# Varying an antibody Fv against a BON domain protein

An aspartate in a loop just beyond a helix marked the binding site on the target, a BON domain-containing protein from Nocardioidaceae. The starting antibody Fv met it with three VH residues. All structures and binding outcomes described here were computed, not measured.

Target: MNEQLARDLERDIASDPRTNELGIRLQVRGERLVVSGEVASEERRATVLEVVREHDTGLEIVDHIMLSAEPGPGGPDHEQIDPPQRS

Starting binder: VH: QVQLVQSGAEVKKPGASVKVSCKASGYTPNHLATHWVRQAPGQGLEWMGRIAMNGSVAKYAPRLQDRVTMTRDTSTSTVYMELSSLRSEDTAVYYCARGDRGFKLGYWGQGTTVTVSS VL: DVVMTQSPLSLPVTLGQPASISCKSSQSLVNLLGKIQLHWFQQRPGQSPRRLIYKASNRDSGVPDRFSGSGSGTDFTLKISRVEAEDVGVYYCMQSEQSPYTFGQGTRLEIK

Predicted structure:
């Protein structure tokens, strides 16, 4: 039941244009919906979490999304705009 | 076409409990939470809480959390809302509602009238 | 709790004329992605509520285009460009940014 629900939700999220190019995994663990994957920025992390929230599962969402390391010394004009980040 | 069908009207005495059912008929996704909203006669709408898609957890409005319980029958698509220690001010129409994709409270049941009187 | 305040509470309107309903929240309803968690519902006499507008400005399927929603932050408006007889009922705003979800008091629209 929980595994099928997680797979069904992953399929719906994979169809969303805002998140369909990201490798997002979902696991239902009791009352929690654990969201994992790797994204390039805080903005993308927030987008993934909001898309998950829009599906109205009623579960408590747990953020296990990791940020990618920055690309190597590729571009001097590379920019990432994040909310305040420390903790 | 999705329809939410609720159980019939109830008349209760103060101090009793009431249990209202809500069943989706037709084809429905099974990953969406079910919400409950009530409306006292001549009054506005009050959100009571929601129960998760798998029935594992519910979140209740703080005003009601000591008296409301929401459950899901794992073998059906039926959700229950039980309100205990009924008072006359609990007289209301009780609605269940579900979200559609990306948004909450898109589909509503027909309502269940609960009357609490001595 | 987020308090939702509607005005007017009673709105008599002549058929064919515009109507405007205000909703104010005690806190911002904008989430981290800039999406407004404010929704409008219509309840016709004797019926269940029906969603009209979600996320401030998005019209639901089957809702006539004479209905529109606008606003930002804490101030929101539902407009009906040309009121028809079937628009009689009570209109509610609701916020879904914070639990518990809360509704405005309702605005009763009547034909005068």
């Amino acid at each position: 039941m929980n595994e099928q629900l997680a797979r069904d939700l992953e399929r719906d999220i994979a169809s969303d244009p805002r998140t369909n190019e990201l490798g997002i995994r979902l696991q239902v663990r009791g009352e929690r919906l654990v969201v994992s994957g790797e994204v390039a920025s805080e903005e993308r992390r927030a987008t993934v979490l909001e898309v998950v929230r829009e599906h109205d599962t009623g579960l408590e969402i747990v953020d296990h999304i990791m940020l990618s390391a920055e690309p190597g010394p590729g571009g001097p004009d590379h920019e990432q705009i994040d909310p305040p980040q420390r903790s | 076409q999705v329809q939410l069908v609720q159980s019939g009207a109830e008349v209760k005495k103060p101090g009793a409990s009431v249990k209202v059912s809500c069943k989706a008929s037709g084809y429905t996704p099974n990953h969406l939470a079910t919400h409950w909203v009530r409306q006292a006669p001549g009054q506005g709408l009050e959100w009571m809480g929601r129960i998760a898609m798998n029935g594992s957890v519910a979140k209740y409005a703080p005003r009601l959390q000591d008296r409301v319980t929401m459950t899901r029958d794992t073998s059906t698509s039926t959700v229950y809302m039980e309100l205990s220690s009924l008072r006359s001010e609990d007289t209301a129409v009780y609605y269940c509602a579900r979200g559609d994709r990306g948004f909450k409270l898109g589909y509503w049941g027909q309502g269940t009238t609960v009357t609490v009187s001595s | 709790d987020v308090v939702m305040t509607q005005s007017p509470l009673s709105l008599p309107v002549t058929l064919g004329q515009p109507a405007s309903i205000s909703c104010k929240s005690s806190q911002s309803l904008v989430n981290l992605l800039g999406k407004i968690q404010l929704h409008w519902f219509q309840q016709r006499p004797g019926q269940s509520p029906r969603r009209l507008i979600y996320k401030a400005s998005n019209r639901d399927s089957g809702v006539p285009d004479r209905f529109s929603g606008s606003g930002s932050g804490t101030d929101f408006t539902l407009k009906i460009s040309r009121v028809e007889a079937e628009d009689v009922g009570v209109y509610y705003c609701m916020q879904s940014e914070q639990s518990p979800y809360t509704f405005g008091q309702g605005t009763r629209l009547e034909i005068k």

Numbering runs sequentially along each chain, and binder residues are marked VH or VL.

## Step 1: VH His31Tyr

VH His31, in CDR-H1, lay against target Leu9 and hydrogen-bonded to Asp12. With tyrosine there, the predicted strength of binding grew, and the variant became the running best. Tyrosine kept those contacts and also reached target Asp8, His55 and Thr57, suggesting that its larger ring better filled the space between two helices.

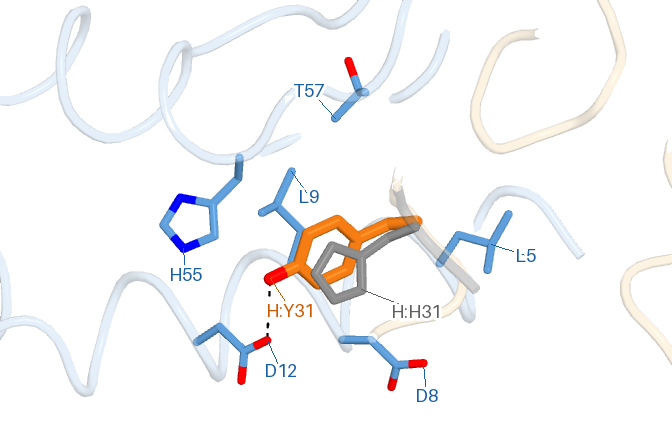
VH His31Tyr is shown with the old side chain gray, the new one orange, and target Leu5, Asp8, Leu9, Asp12, His55 and Thr57 blue. Each close-up shows one of several predicted models, with close polar atoms joined by dashes; the text counts only contacts that most of the models share.

## Step 2: VH Tyr31Asn/VL Lys55Arg

VH Tyr31 occupied that patch, while VL Lys55 in CDR-L2 formed salt bridges with target Glu50 and Glu54. If both mutations were made, binding was predicted to be severely compromised, so neither was kept. No reliable bound structure emerged. Losing the ring was a plausible cause, although the arginine may have contributed.

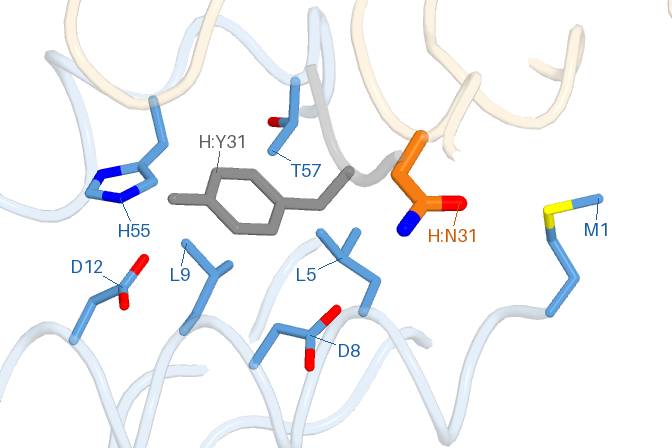
VH Tyr31Asn is shown with target Leu5, Asp8, Leu9, Asp12 and His55.

## Step 3: VH Ala33Gln

VH Ala33, in CDR-H1, rested against the loop aspartate, target Asp56, and their backbones shared a hydrogen bond. The modelled interface bound far worse with glutamine, and alanine stayed. The variant could not be placed with confidence; probably such close backbones left no room for a longer side chain.

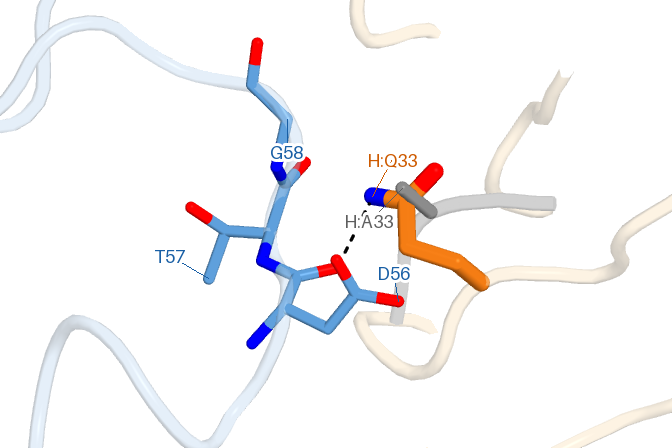
VH Ala33Gln is shown with target Asp56, Thr57 and Gly58.

## Step 4: VH Asn30Val/Tyr31His

VH Asn30 only grazed target Leu5, beside the broad contacts of VH Tyr31. When the binder took on both mutations, the computed result was a loss of binding, and the running best stood. Valine likewise grazed Leu5, while histidine retained only the Leu9 contact and Asp12 hydrogen bond. Reversing step 1 probably explained the loss.

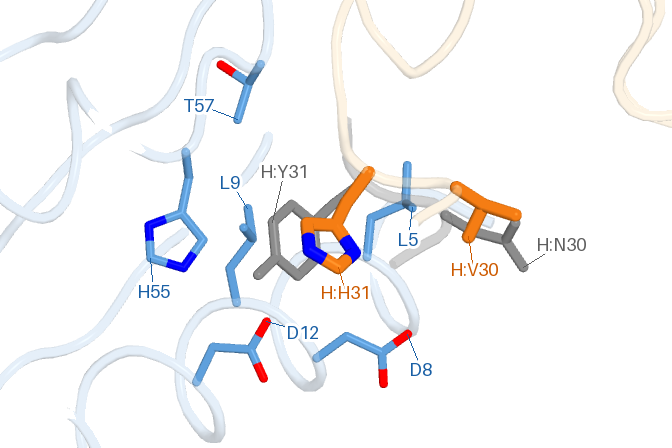
VH Asn30Val/Tyr31His is shown with target Leu5, Asp8, Leu9 and Asp12.

## Step 5: VH Met53Ala/VL Asn31Asp

VH Met53, in CDR-H2, brushed target Leu5 and Thr57; VL Asn31, in CDR-L1, had no stable partner. Predicted binding strengthened, and both mutations entered the running best. Alanine made a backbone hydrogen bond with target Thr57, and aspartate formed a salt bridge with target Arg53. Either a better-seated loop or the new charge pair could have been responsible.

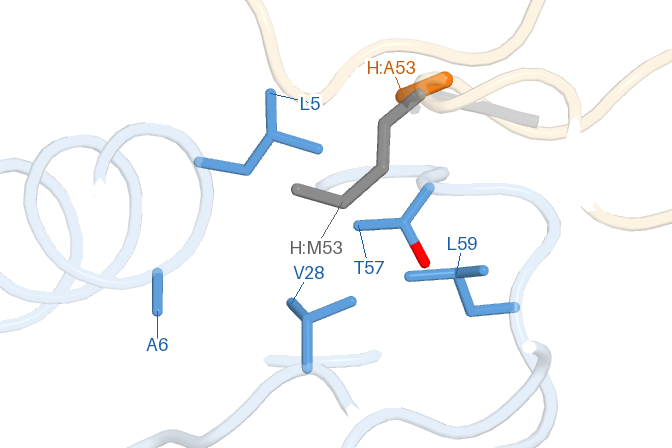
VH Met53Ala is shown with target Leu5, Val28, Thr57 and Leu59.

## Step 6: VH Asn30Ser/Ala53Gly

VH Asn30 now touched and hydrogen-bonded to target Asp8, and VH Ala53 bonded to the Thr57 backbone. With both shortened, binding was expected to be essentially untouched, and the pair was not adopted. Serine and glycine preserved both hydrogen bonds, which may explain the tolerance, although VH Arg101 lost contact with target Asp12.

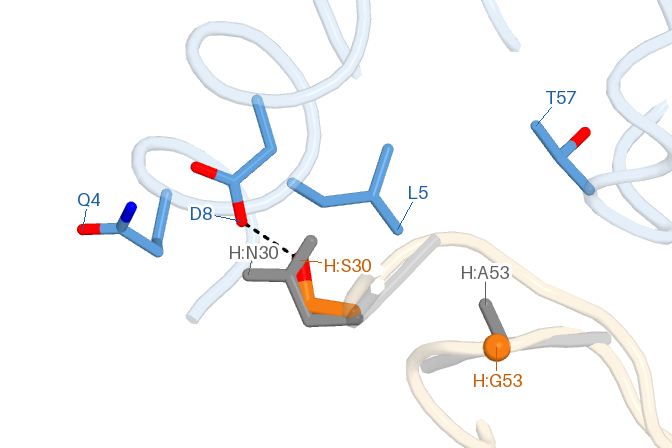
VH Asn30Ser/Ala53Gly is shown with target Gln4, Leu5, Asp8 and Thr57.

## Step 7: VH Arg101Lys

VH Arg101, in CDR-H3, formed a salt bridge with target Asp12. The lysine variant was predicted to bind much the same, so arginine remained. Lysine found no lasting contact, implying that this bridge added little, as is common when water competes for the charges.

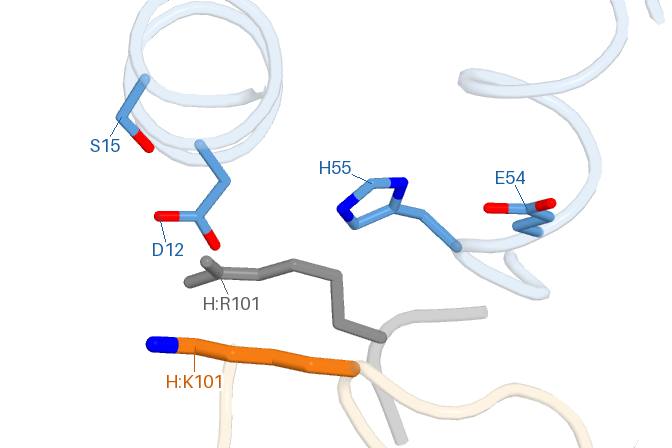
VH Arg101Lys is shown with target Asp12, Ser15, Glu54 and His55.

## Step 8: VH Ala53Gln/Gly102Lys

VH Ala53 and Gly102 made backbone hydrogen bonds with target Thr57 and Glu54, respectively. Replacing both brought no appreciable change in computed binding, and the running best stood. The new residues only skimmed those partners. Both bonds were gone, so the contacts did not explain the tolerance.

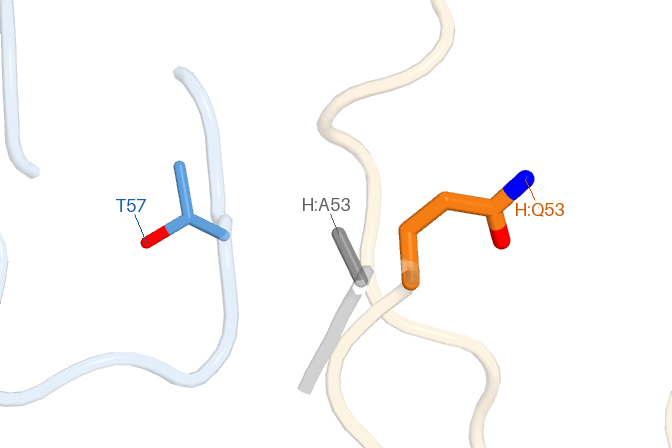
VH Ala53Gln is shown with target Thr57.

## Step 9: VH Tyr31Phe/Asn54Asp

VH Tyr31 hydrogen-bonded to target Asp12, and VH Asn54, in CDR-H2, to target Asn2. For this variant, the predicted strength of binding shrank sharply, and it was set aside. Phenylalanine kept most ring contacts but lost Thr57 and, lacking a hydroxyl, the Asp12 bond. Aspartate made only glancing contacts and no bond to Asn2. Either missing hydrogen bond could have mattered, as could the added charge near an acidic target.

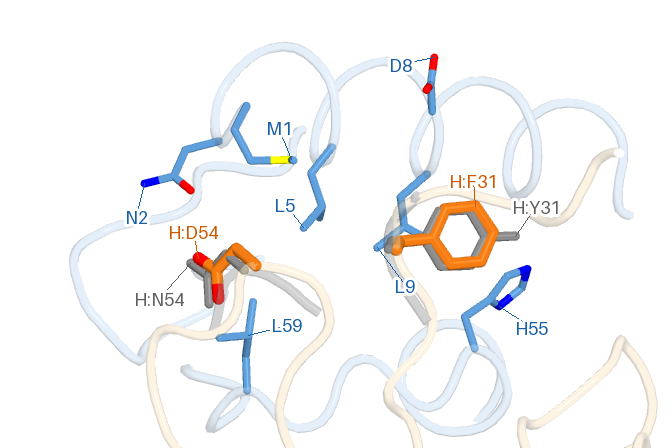
VH Tyr31Phe/Asn54Asp is shown with target Asn2, Leu5, Asp8, Leu9 and His55.

## Step 10: VH Val57Asn/Arg101Tyr

VH Val57, in CDR-H2, leaned on target Glu31, while VH Arg101 paired with target Asp12. The two mutations were predicted to leave binding about as it was and were not kept. Asparagine still met Glu31 and added a hydrogen bond to the target Gly58 backbone. Tyrosine touched Asp12 without a salt bridge, again suggesting that the bridge was dispensable.

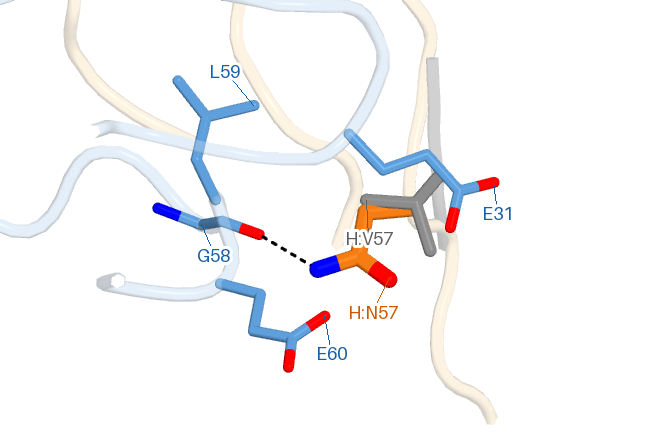
VH Val57Asn is shown with target Glu31, Gly58, Leu59 and Glu60.

## Step 11: VH Tyr27Arg/Ala53Leu

VH Tyr27, in CDR-H1, had no persistent target contact, and VH Ala53 held its backbone bond to target Thr57. The modelled interface bound far worse, and both mutations were dropped. Leucine kept the bond and nestled against target Leu5, Thr57 and Leu59, but VH Asn30 lost target Asp8 and VH Tyr31 lost Thr57. CDR-H1 may have shifted, either crowded by leucine or deprived of support from VH Tyr27.

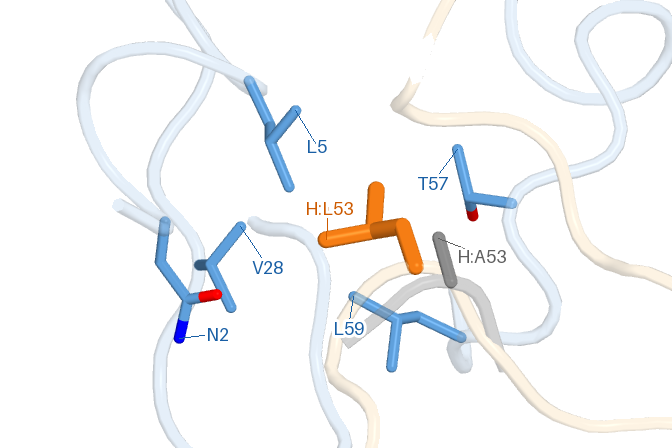
VH Ala53Leu is shown with target Leu5, Val28, Thr57 and Leu59.

## Step 12: VH Asn30Ser/VL Leu32Asp

VH Asn30 hydrogen-bonded to target Asp8, whereas VL Leu32, in CDR-L1, had no regular partner. Together the mutations gave an improvement in predicted binding and were carried forward. Serine kept the Asp8 bond, aspartate made a second salt bridge to target Arg53, and VH Arg101 gained a backbone hydrogen bond to target His55. Since serine had brought no evident gain in step 6, aspartate was the likelier contributor, though neither was tested alone.

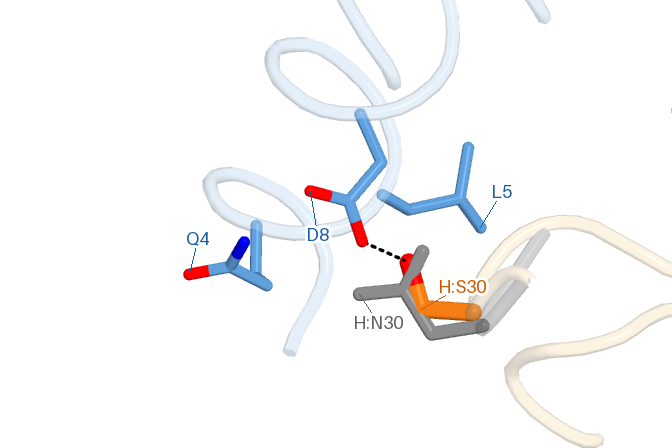
VH Asn30Ser is shown with target Gln4, Leu5 and Asp8.

## Step 13: VH Arg50Ser

VH Arg50, in CDR-H2, lay against target Gly58. With serine, the predicted strength of binding persisted, and the running best was unchanged. Serine made no consistent contact, so the arginine's contact probably contributed little.

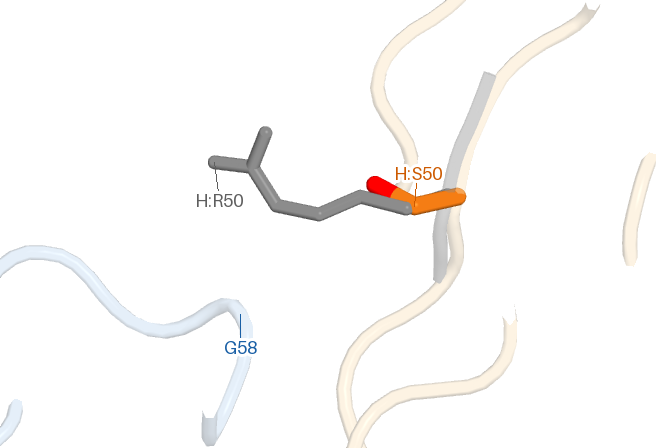
VH Arg50Ser is shown with target Gly58.

## Step 14: VH Tyr31Pro/VL Leu33Tyr

VH Tyr31 now hydrogen-bonded to both target Asp12 and His55, while VL Leu33 lay along target Ala46, Leu49, Glu50 and Arg53. With both replaced, binding was expected to be badly compromised, and the variant was rejected. Proline merely brushed target Met1 and Leu5, and the new VL tyrosine missed Glu50. Losing the VH ring and constraining the backbone probably did much of the harm, though the two mutations were not separated.

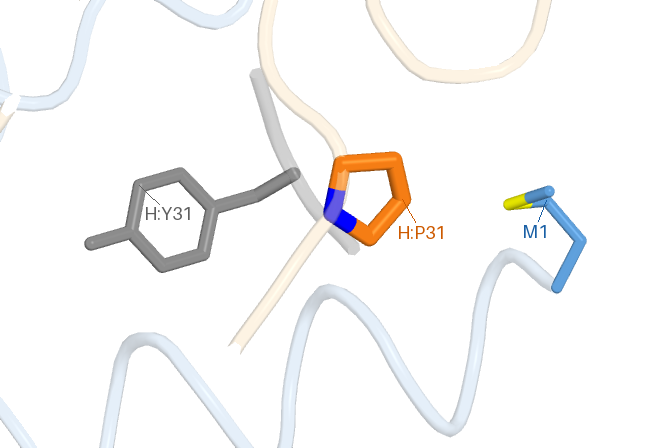
VH Tyr31Pro is shown with target Met1, the old binder overlaid on the new pose.

## Step 15: VH Val57Gln/Gly102Tyr

VH Val57 contacted target Glu31, and VH Gly102 scarcely reached target Glu54. The modelled interface bound about equally well, so the running best stood. Glutamine added a hydrogen bond to Glu31 and tyrosine only grazed Glu54, while VH Arg101 lost its salt bridge and backbone bond. These changes may have been minor or offsetting.

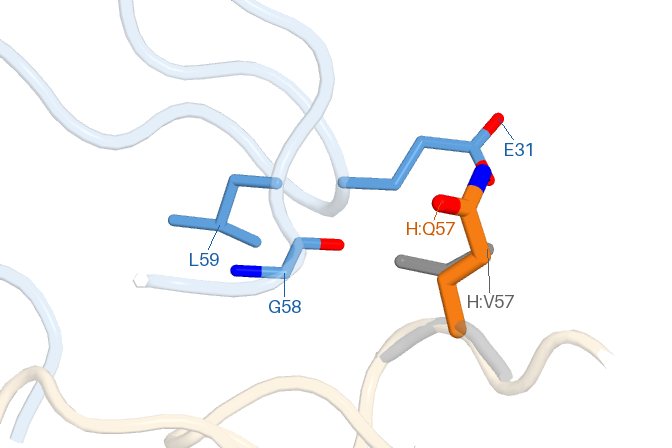
VH Val57Gln is shown with target Glu31, Gly58 and Leu59.

## VH Asn30Ser/His31Tyr/Met53Ala with VL Asn31Asp/Leu32Asp

The best design overall came from step 12 and was predicted to bind far better than the start.

Final binder: VH: QVQLVQSGAEVKKPGASVKVSCKASGYTPSYLATHWVRQAPGQGLEWMGRIAANGSVAKYAPRLQDRVTMTRDTSTSTVYMELSSLRSEDTAVYYCARGDRGFKLGYWGQGTTVTVSS VL: DVVMTQSPLSLPVTLGQPASISCKSSQSLVDDLGKIQLHWFQQRPGQSPRRLIYKASNRDSGVPDRFSGSGSGTDFTLKISRVEAEDVGVYYCMQSEQSPYTFGQGTRLEIK

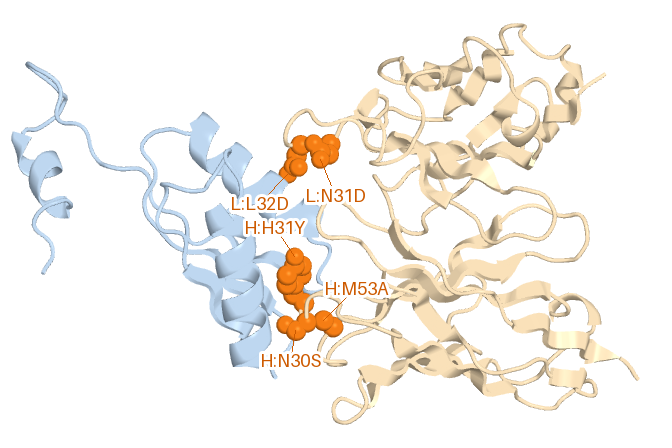
The final complex is shown with the target pale blue, the binder pale orange, and side chains that differ from the start as orange spheres.

## What the target wants from a binder

The predictions most clearly favored tyrosine at VH 31, with its ring against target Leu5, Asp8, Leu9 and Thr57 and hydrogen bonds to Asp12 and His55. They also favored a small residue at VH 33, where alanine joined VH His35 and Lys104 around target Asp56. Paired mutations gave less direct support to aspartates at VL 31 and 32 facing target Arg53, a small hydrogen-bonding residue at VH 30, alanine at VH 53 and asparagine at VH 54. VH 50, 57, 101 and 102 tolerated the replacements tried.

The predictions argued against replacing VH Tyr31 or putting a long side chain at VH 33. They also disfavored VH Tyr27Arg/Ala53Leu, in which extra contacts in CDR-H2 came with lost ones in CDR-H1.